# Exploring a nanobody against a tetratricopeptide repeat protein

The target is a tetratricopeptide repeat-containing protein from Enterobacterales, possibly a single domain of it.

Target sequence: MKKKIDTLREYAMNEDWHTAIKLAASFPRLGNEKIAITRAKEALVRPDFQIQLGRNPDLLLAEGIKALRNKYSF

Starting nanobody, numbered sequentially along the chain: QVQLVETGGGLVQAGGSLRLSCATSGFDLSTASSGWYRQAPGKERELVASIFTFFPNYYADSVKGRFTISRDNAKNTISLEMNSLKPDDTAVYYCNIQDPEDDFEENWGQGTQVTVSS

Computed backbone of the complex, before any changes:
Amino acid sequence: MKKKIDTLREYAMNEDWHTAIKLAASFPRLGNEKIAITRAKEALVRPDFQIQLGRNPDLLLAEGIKALRNKYSF
Amino acid sequence: QVQLVETGGGLVQAGGSLRLSCATSGFDLSTASSGWYRQAPGKERELVASIFTFFPNYYADSVKGRFTISRDNAKNTISLEMNSLKPDDTAVYYCNIQDPEDDFEENWGQGTQVTVSS
Repeated sequence: MKKKIDTLREYAMNEDWHTAIKLAASFPRLGNEKIAITRAKEALVRPDFQIQLGRNPDLLLAEGIKALRNKYSF
Repeated sequence: QVQLVETGGGLVQAGGSLRLSCATSGFDLSTASSGWYRQAPGKERELVASIFTFFPNYYADSVKGRFTISRDNAKNTISLEMNSLKPDDTAVYYCNIQDPEDDFEENWGQGTQVTVSS
């Protein structure tokens, strides 16, 4: 059985950041990076909703990827 | 330094068309997110349309099918083509630019007045 962190690393190595964000957002303990990763996932799933809240989905995605790199040293 | 200049506003009859333009300088437009907002007297500024790097263009429900946002990276301009204009579209229109890589501060121009007569 493949561990979720190994699967996440494979997505990051392939620069599939959208899939990596969606996977990481399901993790139970995201610590300090939780808000950024969760908002990036929500931007990918419901960008119009985020826009209606006054948020920029490009910025949310960039911040989520940065948080993912920082948390897991990608 | 980022600078934004809106042009193309004016007085037009209901059912008419206008094309707004936003001249930009001071950064690479190809990597930025851009939007057009409007503010009518006594109302809050509202998002009209946005163009993104990684997401489809967004349009407010009130303008869908009538307005088209576009970007010309070679000319560093963002445009809003407005068709089938209604008196309710009367407002000052502003462009705004955000760069997800370099700048979290919003950049606003002075705006251009659009007035739609009945």

None of these binders has been made or assayed, so all structures and binding effects are computed predictions.

## Mutant 1: F52I

The binder's Phe52, in CDR2, rests against target Ile51, Pro57 and Asp58. What happens when isoleucine takes its place?

Result: The mutant is predicted to bind far worse than the starting design, which remains the current lead. No reliable pose emerges. Isoleucine branches close to the backbone and probably fits this spot poorly.

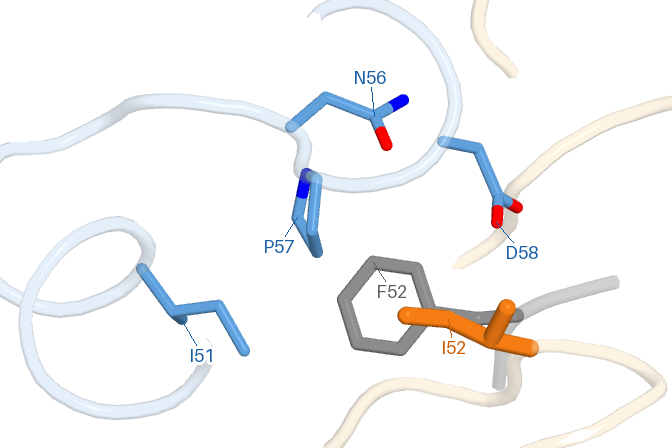
F52I overlaid on the earlier pose near Ile51, Pro57 and Asp58, with the old side chain gray, the new one orange and target residues blue. The close-ups each come from a single predicted structure, whose polar contacts are dashed; the text follows the consensus of the predictions, so the two can differ.

## Mutant 2: T53K + F55H

The backbone of binder Thr53 hydrogen-bonds to target Asp58, while binder Phe55 covers target Ala43, Leu44, Pro47, Pro57, Asp58 and Leu61. How do lysine and histidine fare here?

Result: The pair is expected to reduce affinity sharply and is dropped. The model cannot place the binder with confidence. Histidine may be too polar for the largely hydrophobic patch under Phe55, though this mutant cannot separate the replacements.

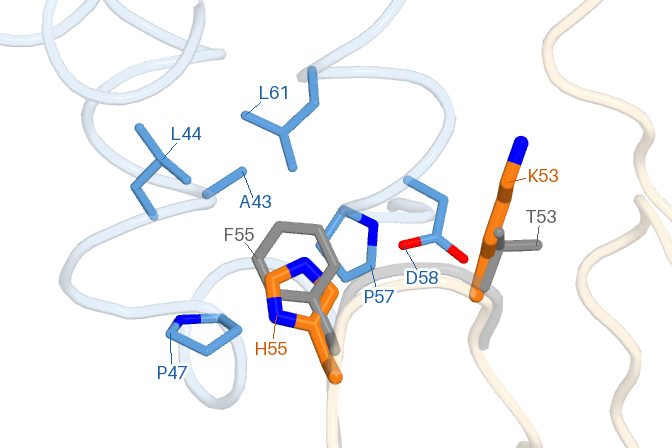
T53K + F55H beside target Leu44, Pro47, Pro57, Asp58 and Leu61.

## Mutant 3: S33G + T53S

Binder Ser33, in CDR1, hydrogen-bonds to target Asn56 and Asp58, and Thr53 reaches Asp58 through its backbone. What does trimming both side chains do?

Result: It is predicted to diminish binding greatly, so the current lead stands. There is no dependable pose. Glycine lacks the serine hydroxyl, a plausible cause, although T53S may contribute.

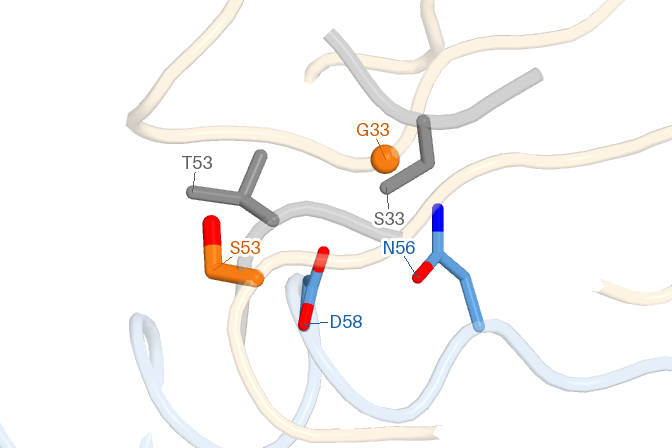
S33G + T53S beside target Asn56 and Asp58.

## Mutant 4: F52W + F54I + P100K

Binder Phe52 lies on target Ile51, Pro57 and Asp58. Binder Phe54 touches target Leu61 and makes a backbone hydrogen bond to Asp58, while binder Pro100, in CDR3, meets target Asp58 and Leu59. What follows from replacing all three?

Result: Far worse binding is predicted, and none is kept. The binder's position becomes uncertain. Crowding at 52, reduced coverage at 54 or a charge beside target Leu59 could each be responsible.

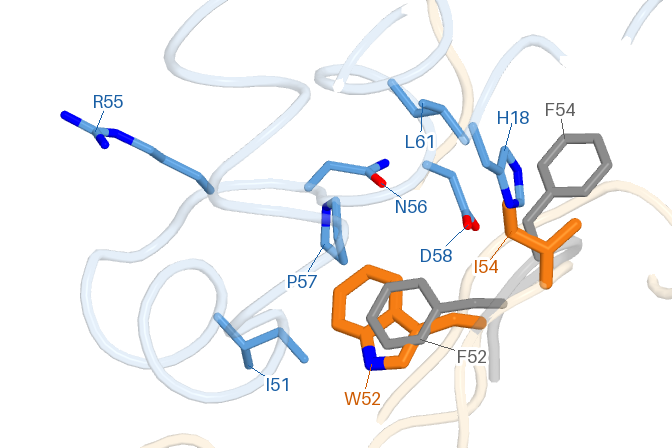
F52W and F54I near target Ile51, Pro57, Asp58 and Leu61.

## Mutant 5: F54W + P100I + D103G

Binder Phe54 contacts target Asp58 and Leu61, Pro100 contacts Asp58 and Leu59, and binder Asp103 has no lasting contact. How does this combination compare?

Result: It is predicted to boost binding and becomes the current lead. Trp54 keeps the backbone hydrogen bond and now lies against target Asp58 and Ala62 as well as Leu61. Ile100 retains proline's partners, and Gly103 stays clear of the target. The larger ring's coverage of the helix is an appealing explanation, but no replacement is tested alone.

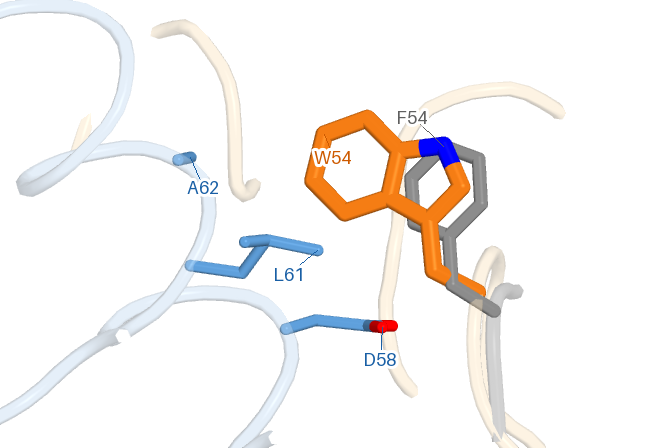
F54W beside target Asp58, Leu61 and Ala62.

## Mutant 6: F52I + I100E

Binder Phe52 sits against target Ile51, Pro57 and Asp58, and binder Ile100 against Asp58 and Leu59. What do isoleucine and glutamate do in the current lead?

Result: They are expected to reduce affinity steeply and are discarded. No trustworthy pose is found, as with F52I alone. Glutamate might also repel target Asp58, but its effect cannot be separated out.

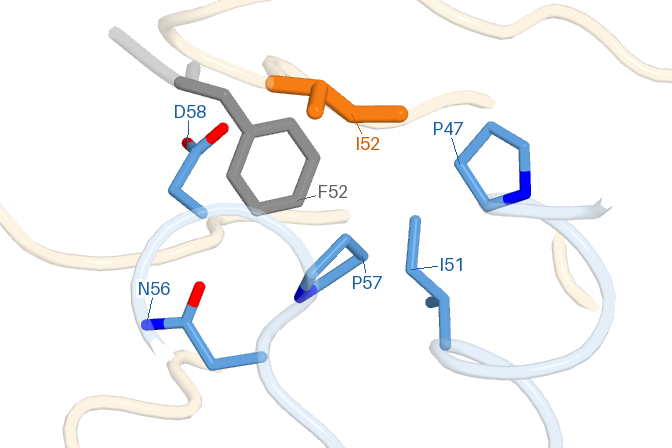
F52I beside target Ile51, Pro57 and Asp58.

## Mutant 7: F55L + D99I

Binder Phe55 spans target Ala43, Leu44, Pro47, Pro57, Asp58 and Leu61, whereas binder Asp99 only grazes target Leu59. What happens with aliphatic side chains at both sites?

Result: The mutant is predicted to bind worse, leaving the current lead in place. Leu55 reaches only the target prolines, and Ile99 makes no stable contact. Binder Thr53 adds a hydrogen bond and packing with Asp58. Trp54 picks up Leu44 but loses Ala62 and its backbone bond to Asp58. Leucine seems too small to fill the patch.

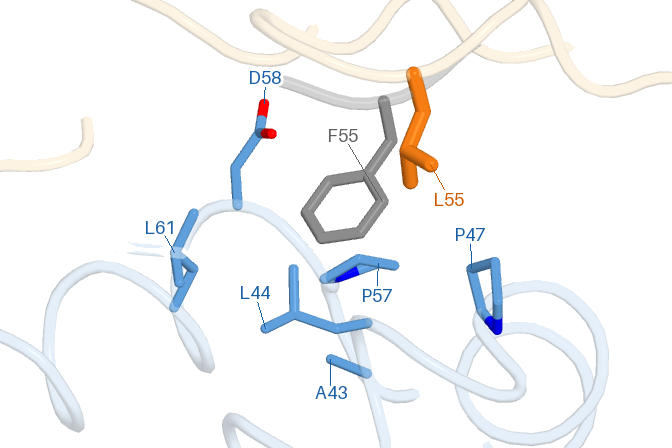
F55L near target Ala43, Leu44, Pro47, Pro57 and Leu61.

## Mutant 8: F52L + Y58F + D99I

Binder Phe52 touches target Ile51, Pro57 and Asp58, binder Tyr58 leans on target Asp48 and Ile51, and Asp99 brushes target Leu59. What is the effect of replacing them together?

Result: Predicted binding is about unchanged, and the current lead is retained. Leu52 loses Ile51 but keeps its other partners, Phe58 preserves tyrosine's contacts, and Ile99 has no steady partner. Binder Thr53 gains a hydrogen bond to Asp58.

Leucine, like phenylalanine, branches farther from the backbone than isoleucine, which may explain its tolerance at 52. The tyrosine hydroxyl looks dispensable, and the presence of D99I here points toward F55L as the liability in mutant 7.

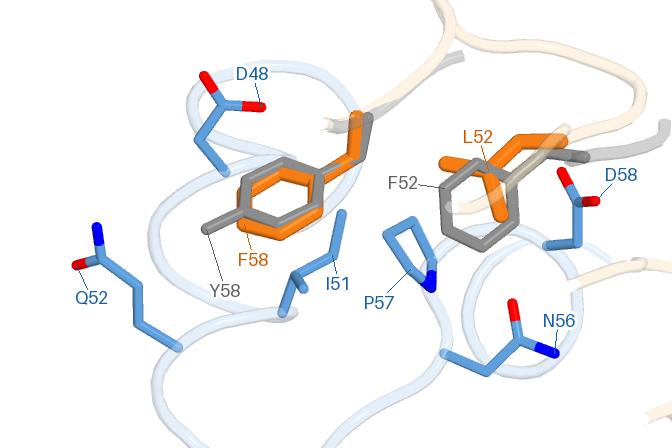
F52L and Y58F beside target Asp48, Ile51, Pro57 and Asp58.

## Mutant 9: F104G

Binder Phe104 touched target Leu59 and Glu63 in the starting design but has no persistent contact in the current lead. What does removing its side chain do?

Result: This replacement is expected to enhance affinity, and it is carried forward. Gly104 merely skims Leu59, so contacts do not explain the gain. Shedding a bulky ring may let CDR3 settle more easily.

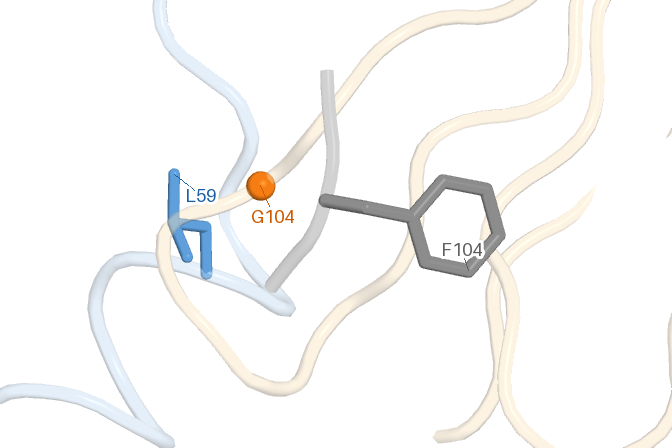
F104G near target Leu59, with the old binder overlaid on the new pose.

## Mutant 10: S33R + F52V

Binder Ser33 hydrogen-bonds to target Asn56 and Asp58, and Phe52 covers Ile51, Pro57 and Asp58. How do arginine and valine compare?

Result: Together they are predicted to diminish binding severely and are set aside. No convincing pose forms. Arginine could pair with an aspartate but may be too long for this site, while valine shares isoleucine's early branch.

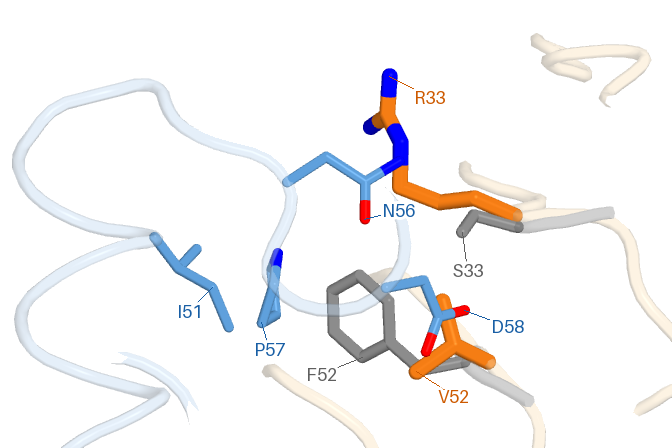
S33R + F52V overlaid on the earlier pose near target Ile51, Asn56, Pro57 and Asp58.

## Mutant 11: F52K

Binder Phe52 borders the acidic target Asp58 as well as Ile51 and Pro57. What does a positive charge do here?

Result: The lysine mutant is predicted to bind much worse, so Phe52 stays. The pose is again unreliable. Burying a charge against Ile51 and Pro57 probably costs more than any attraction to Asp58 returns.

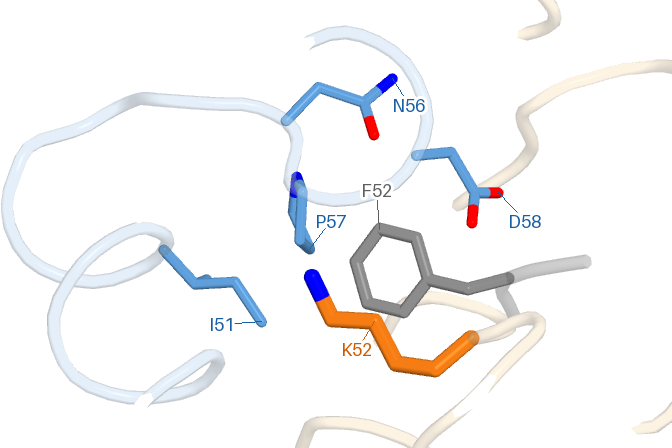
F52K overlaid on the earlier pose near target Ile51, Pro57 and Asp58.

## Mutant 12: F55L + Y58H + G104A

Binder Phe55 fills the patch around target Leu44, Pro47, Pro57 and Leu61. Tyr58 meets target Asp48 and Ile51, and Gly104 lightly touches Leu59. How does this set fare?

Result: A large reduction in affinity is expected, and the current lead holds. Leu55 again reaches only the prolines, and His58 keeps only Ile51, although Ala104 now rests on Leu59. Binder Thr53 gains a hydrogen bond to target Asp58 while Ser33 loses its own. Thinner coverage by CDR2 likely outweighs the additions.

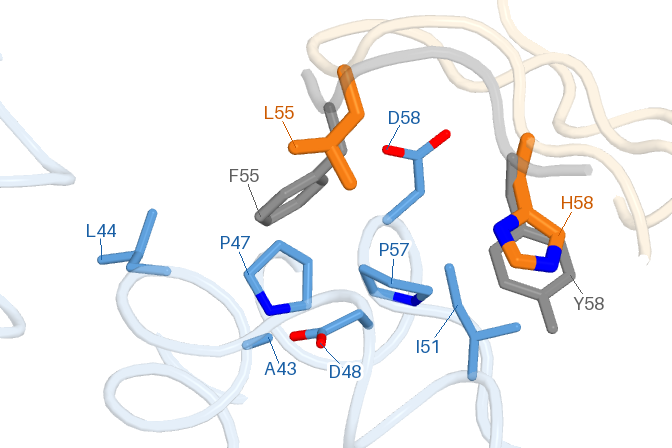
F55L and Y58H near target Leu44, Pro47, Asp48, Ile51 and Pro57.

## Mutant 13: W54R + F55Q + Y58L

Binder Trp54 lies along target Asp58, Leu61 and Ala62, Phe55 on the adjoining hydrophobic patch, and Tyr58 on target Asp48 and Ile51. What happens when all three rings are replaced?

Result: Binding is predicted to be far worse, and the set is rejected. The model finds no secure placement. Arginine and glutamine presumably suit this nonpolar surface poorly, though individual effects are unresolved.

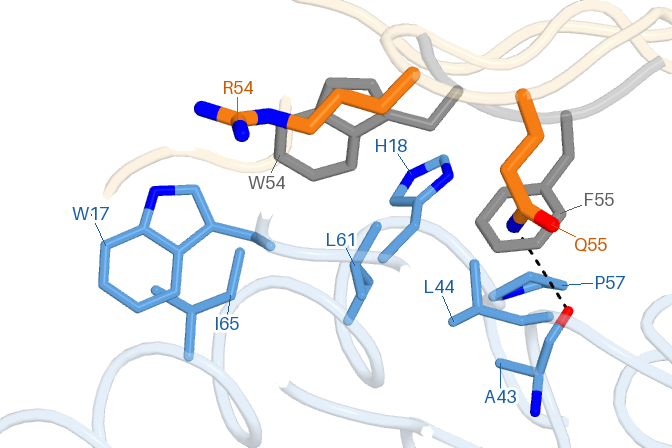
W54R and F55Q near target Ala43, Leu44, Pro57, Leu61 and Ile65.

## Mutant 14: T53K + E106Q

Binder Thr53 bonds to target Asp58 through its backbone, and binder Glu106 makes no regular contact. What does shifting the charge in the positive direction do?

Result: The pair is predicted to boost binding and becomes the current lead. Lys53 keeps the backbone bond, Gln106 remains off the interface, and binder Trp54 now reaches target Ile65. The charge shift may complement Asp58, but no salt bridge appears and neither replacement can take sole credit. That Lys53 is accommodated here suggests F55H was the problem in mutant 2.

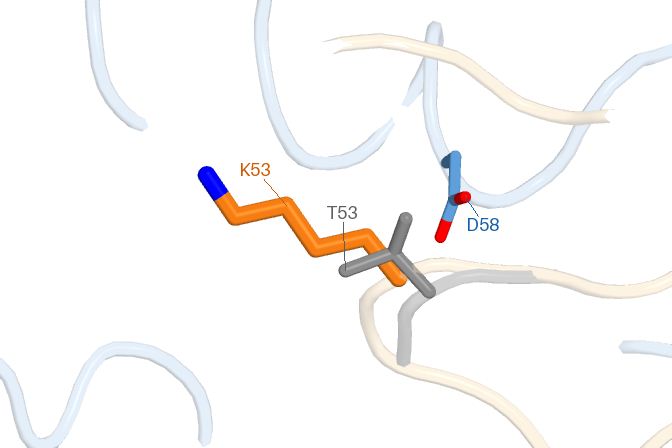
T53K beside target Asp58.

## Mutant 15: S33T

Binder Ser33 hydrogen-bonds to target Asn56 and Asp58. What does an extra methyl group do?

Result: Affinity is expected to stay about the same, and serine is kept. Thr33 makes the same hydrogen bonds and also nestles against Asn56. The shared hydroxyl seems to be what matters.

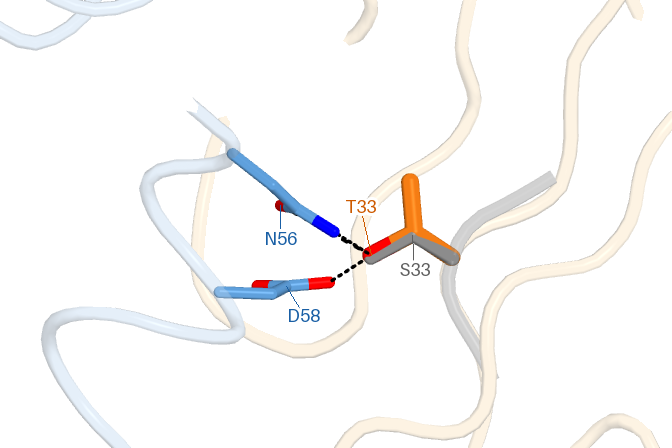
S33T beside target Asn56 and Asp58.

## Mutant 16: S33T + Q98E

Binder Ser33 bonds to target Asn56 and Asp58, while binder Gln98 both hydrogen-bonds to Asn56 and rests against it. How do threonine and glutamate fare together?

Result: Little change in binding is predicted, so the current lead remains. Thr33 behaves as before, and Glu98 preserves glutamine's contacts. Both glutamine and glutamate can accept a hydrogen bond from asparagine, which may explain the tolerance.

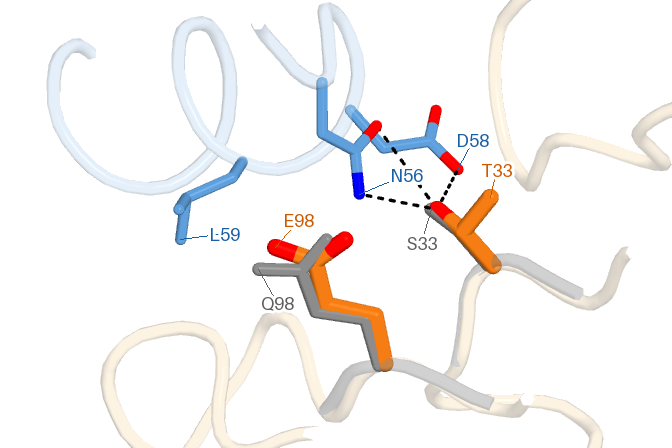
S33T + Q98E near target Asn56, Asp58 and Leu59.

## Mutant 17: F55V

Binder Phe55 stretches across target Ala43, Leu44, Pro47, Pro57, Asp58 and Leu61. How does a compact hydrophobic side chain compare?

Result: Valine is predicted to diminish binding drastically and is not adopted. No credible pose remains. As the leucine mutants suggested, this patch appears to need breadth as well as hydrophobicity.

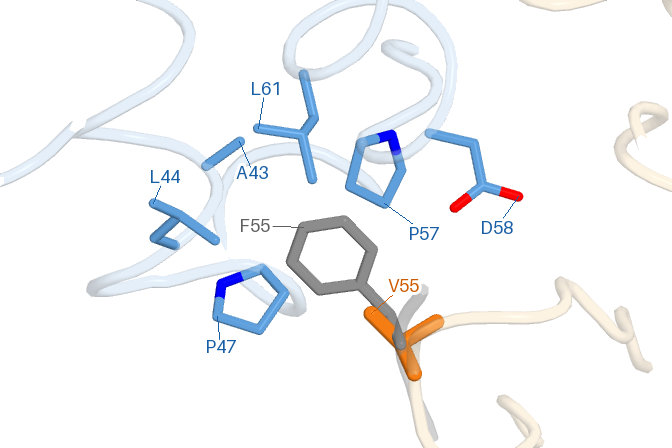
F55V overlaid on the earlier pose near target Ala43, Leu44, Pro47, Pro57 and Leu61.

## The resulting design

Mutant 14 is the best overall. It carries T53K + F54W + P100I + D103G + F104G + E106Q and is predicted to bind far better than the start, with a confidently modelled interface.

Final sequence: QVQLVETGGGLVQAGGSLRLSCATSGFDLSTASSGWYRQAPGKERELVASIFKWFPNYYADSVKGRFTISRDNAKNTISLEMNSLKPDDTAVYYCNIQDIEDGGEQNWGQGTQVTVSS

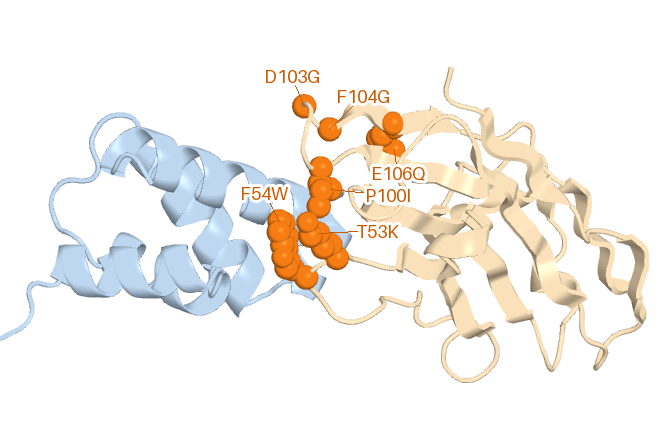
The final complex, with the target pale blue, the binder pale orange and side chains that differ from the start as orange spheres.

## What this target wants

The predictions favor a broad hydrophobic CDR2 face. Binder position 55 prefers phenylalanine, spanning target Ala43, Leu44, Pro47, Pro57 and Leu61. Position 52 suits phenylalanine and appears to tolerate leucine. Tryptophan at 54, introduced alongside other replacements, covers target Leu61, Ala62 and Ile65, while tyrosine or phenylalanine at 58 covers target Asp48 and Ile51.

Polar contacts center on target Asn56 and Asp58. The models favor serine or threonine at binder 33, glutamine or glutamate at 98, and backbone hydrogen bonds from 53 and 54, with lysine accepted at 53. In CDR3, isoleucine fits at 100 against target Leu59, and glycine is preferred to phenylalanine at 104.

The predictions argue against isoleucine or lysine at 52 and against smaller or polar side chains at 55. Valine or tryptophan at 52, glycine or arginine at 33, and charges at 100 also look risky, though each appears only in combination with other replacements.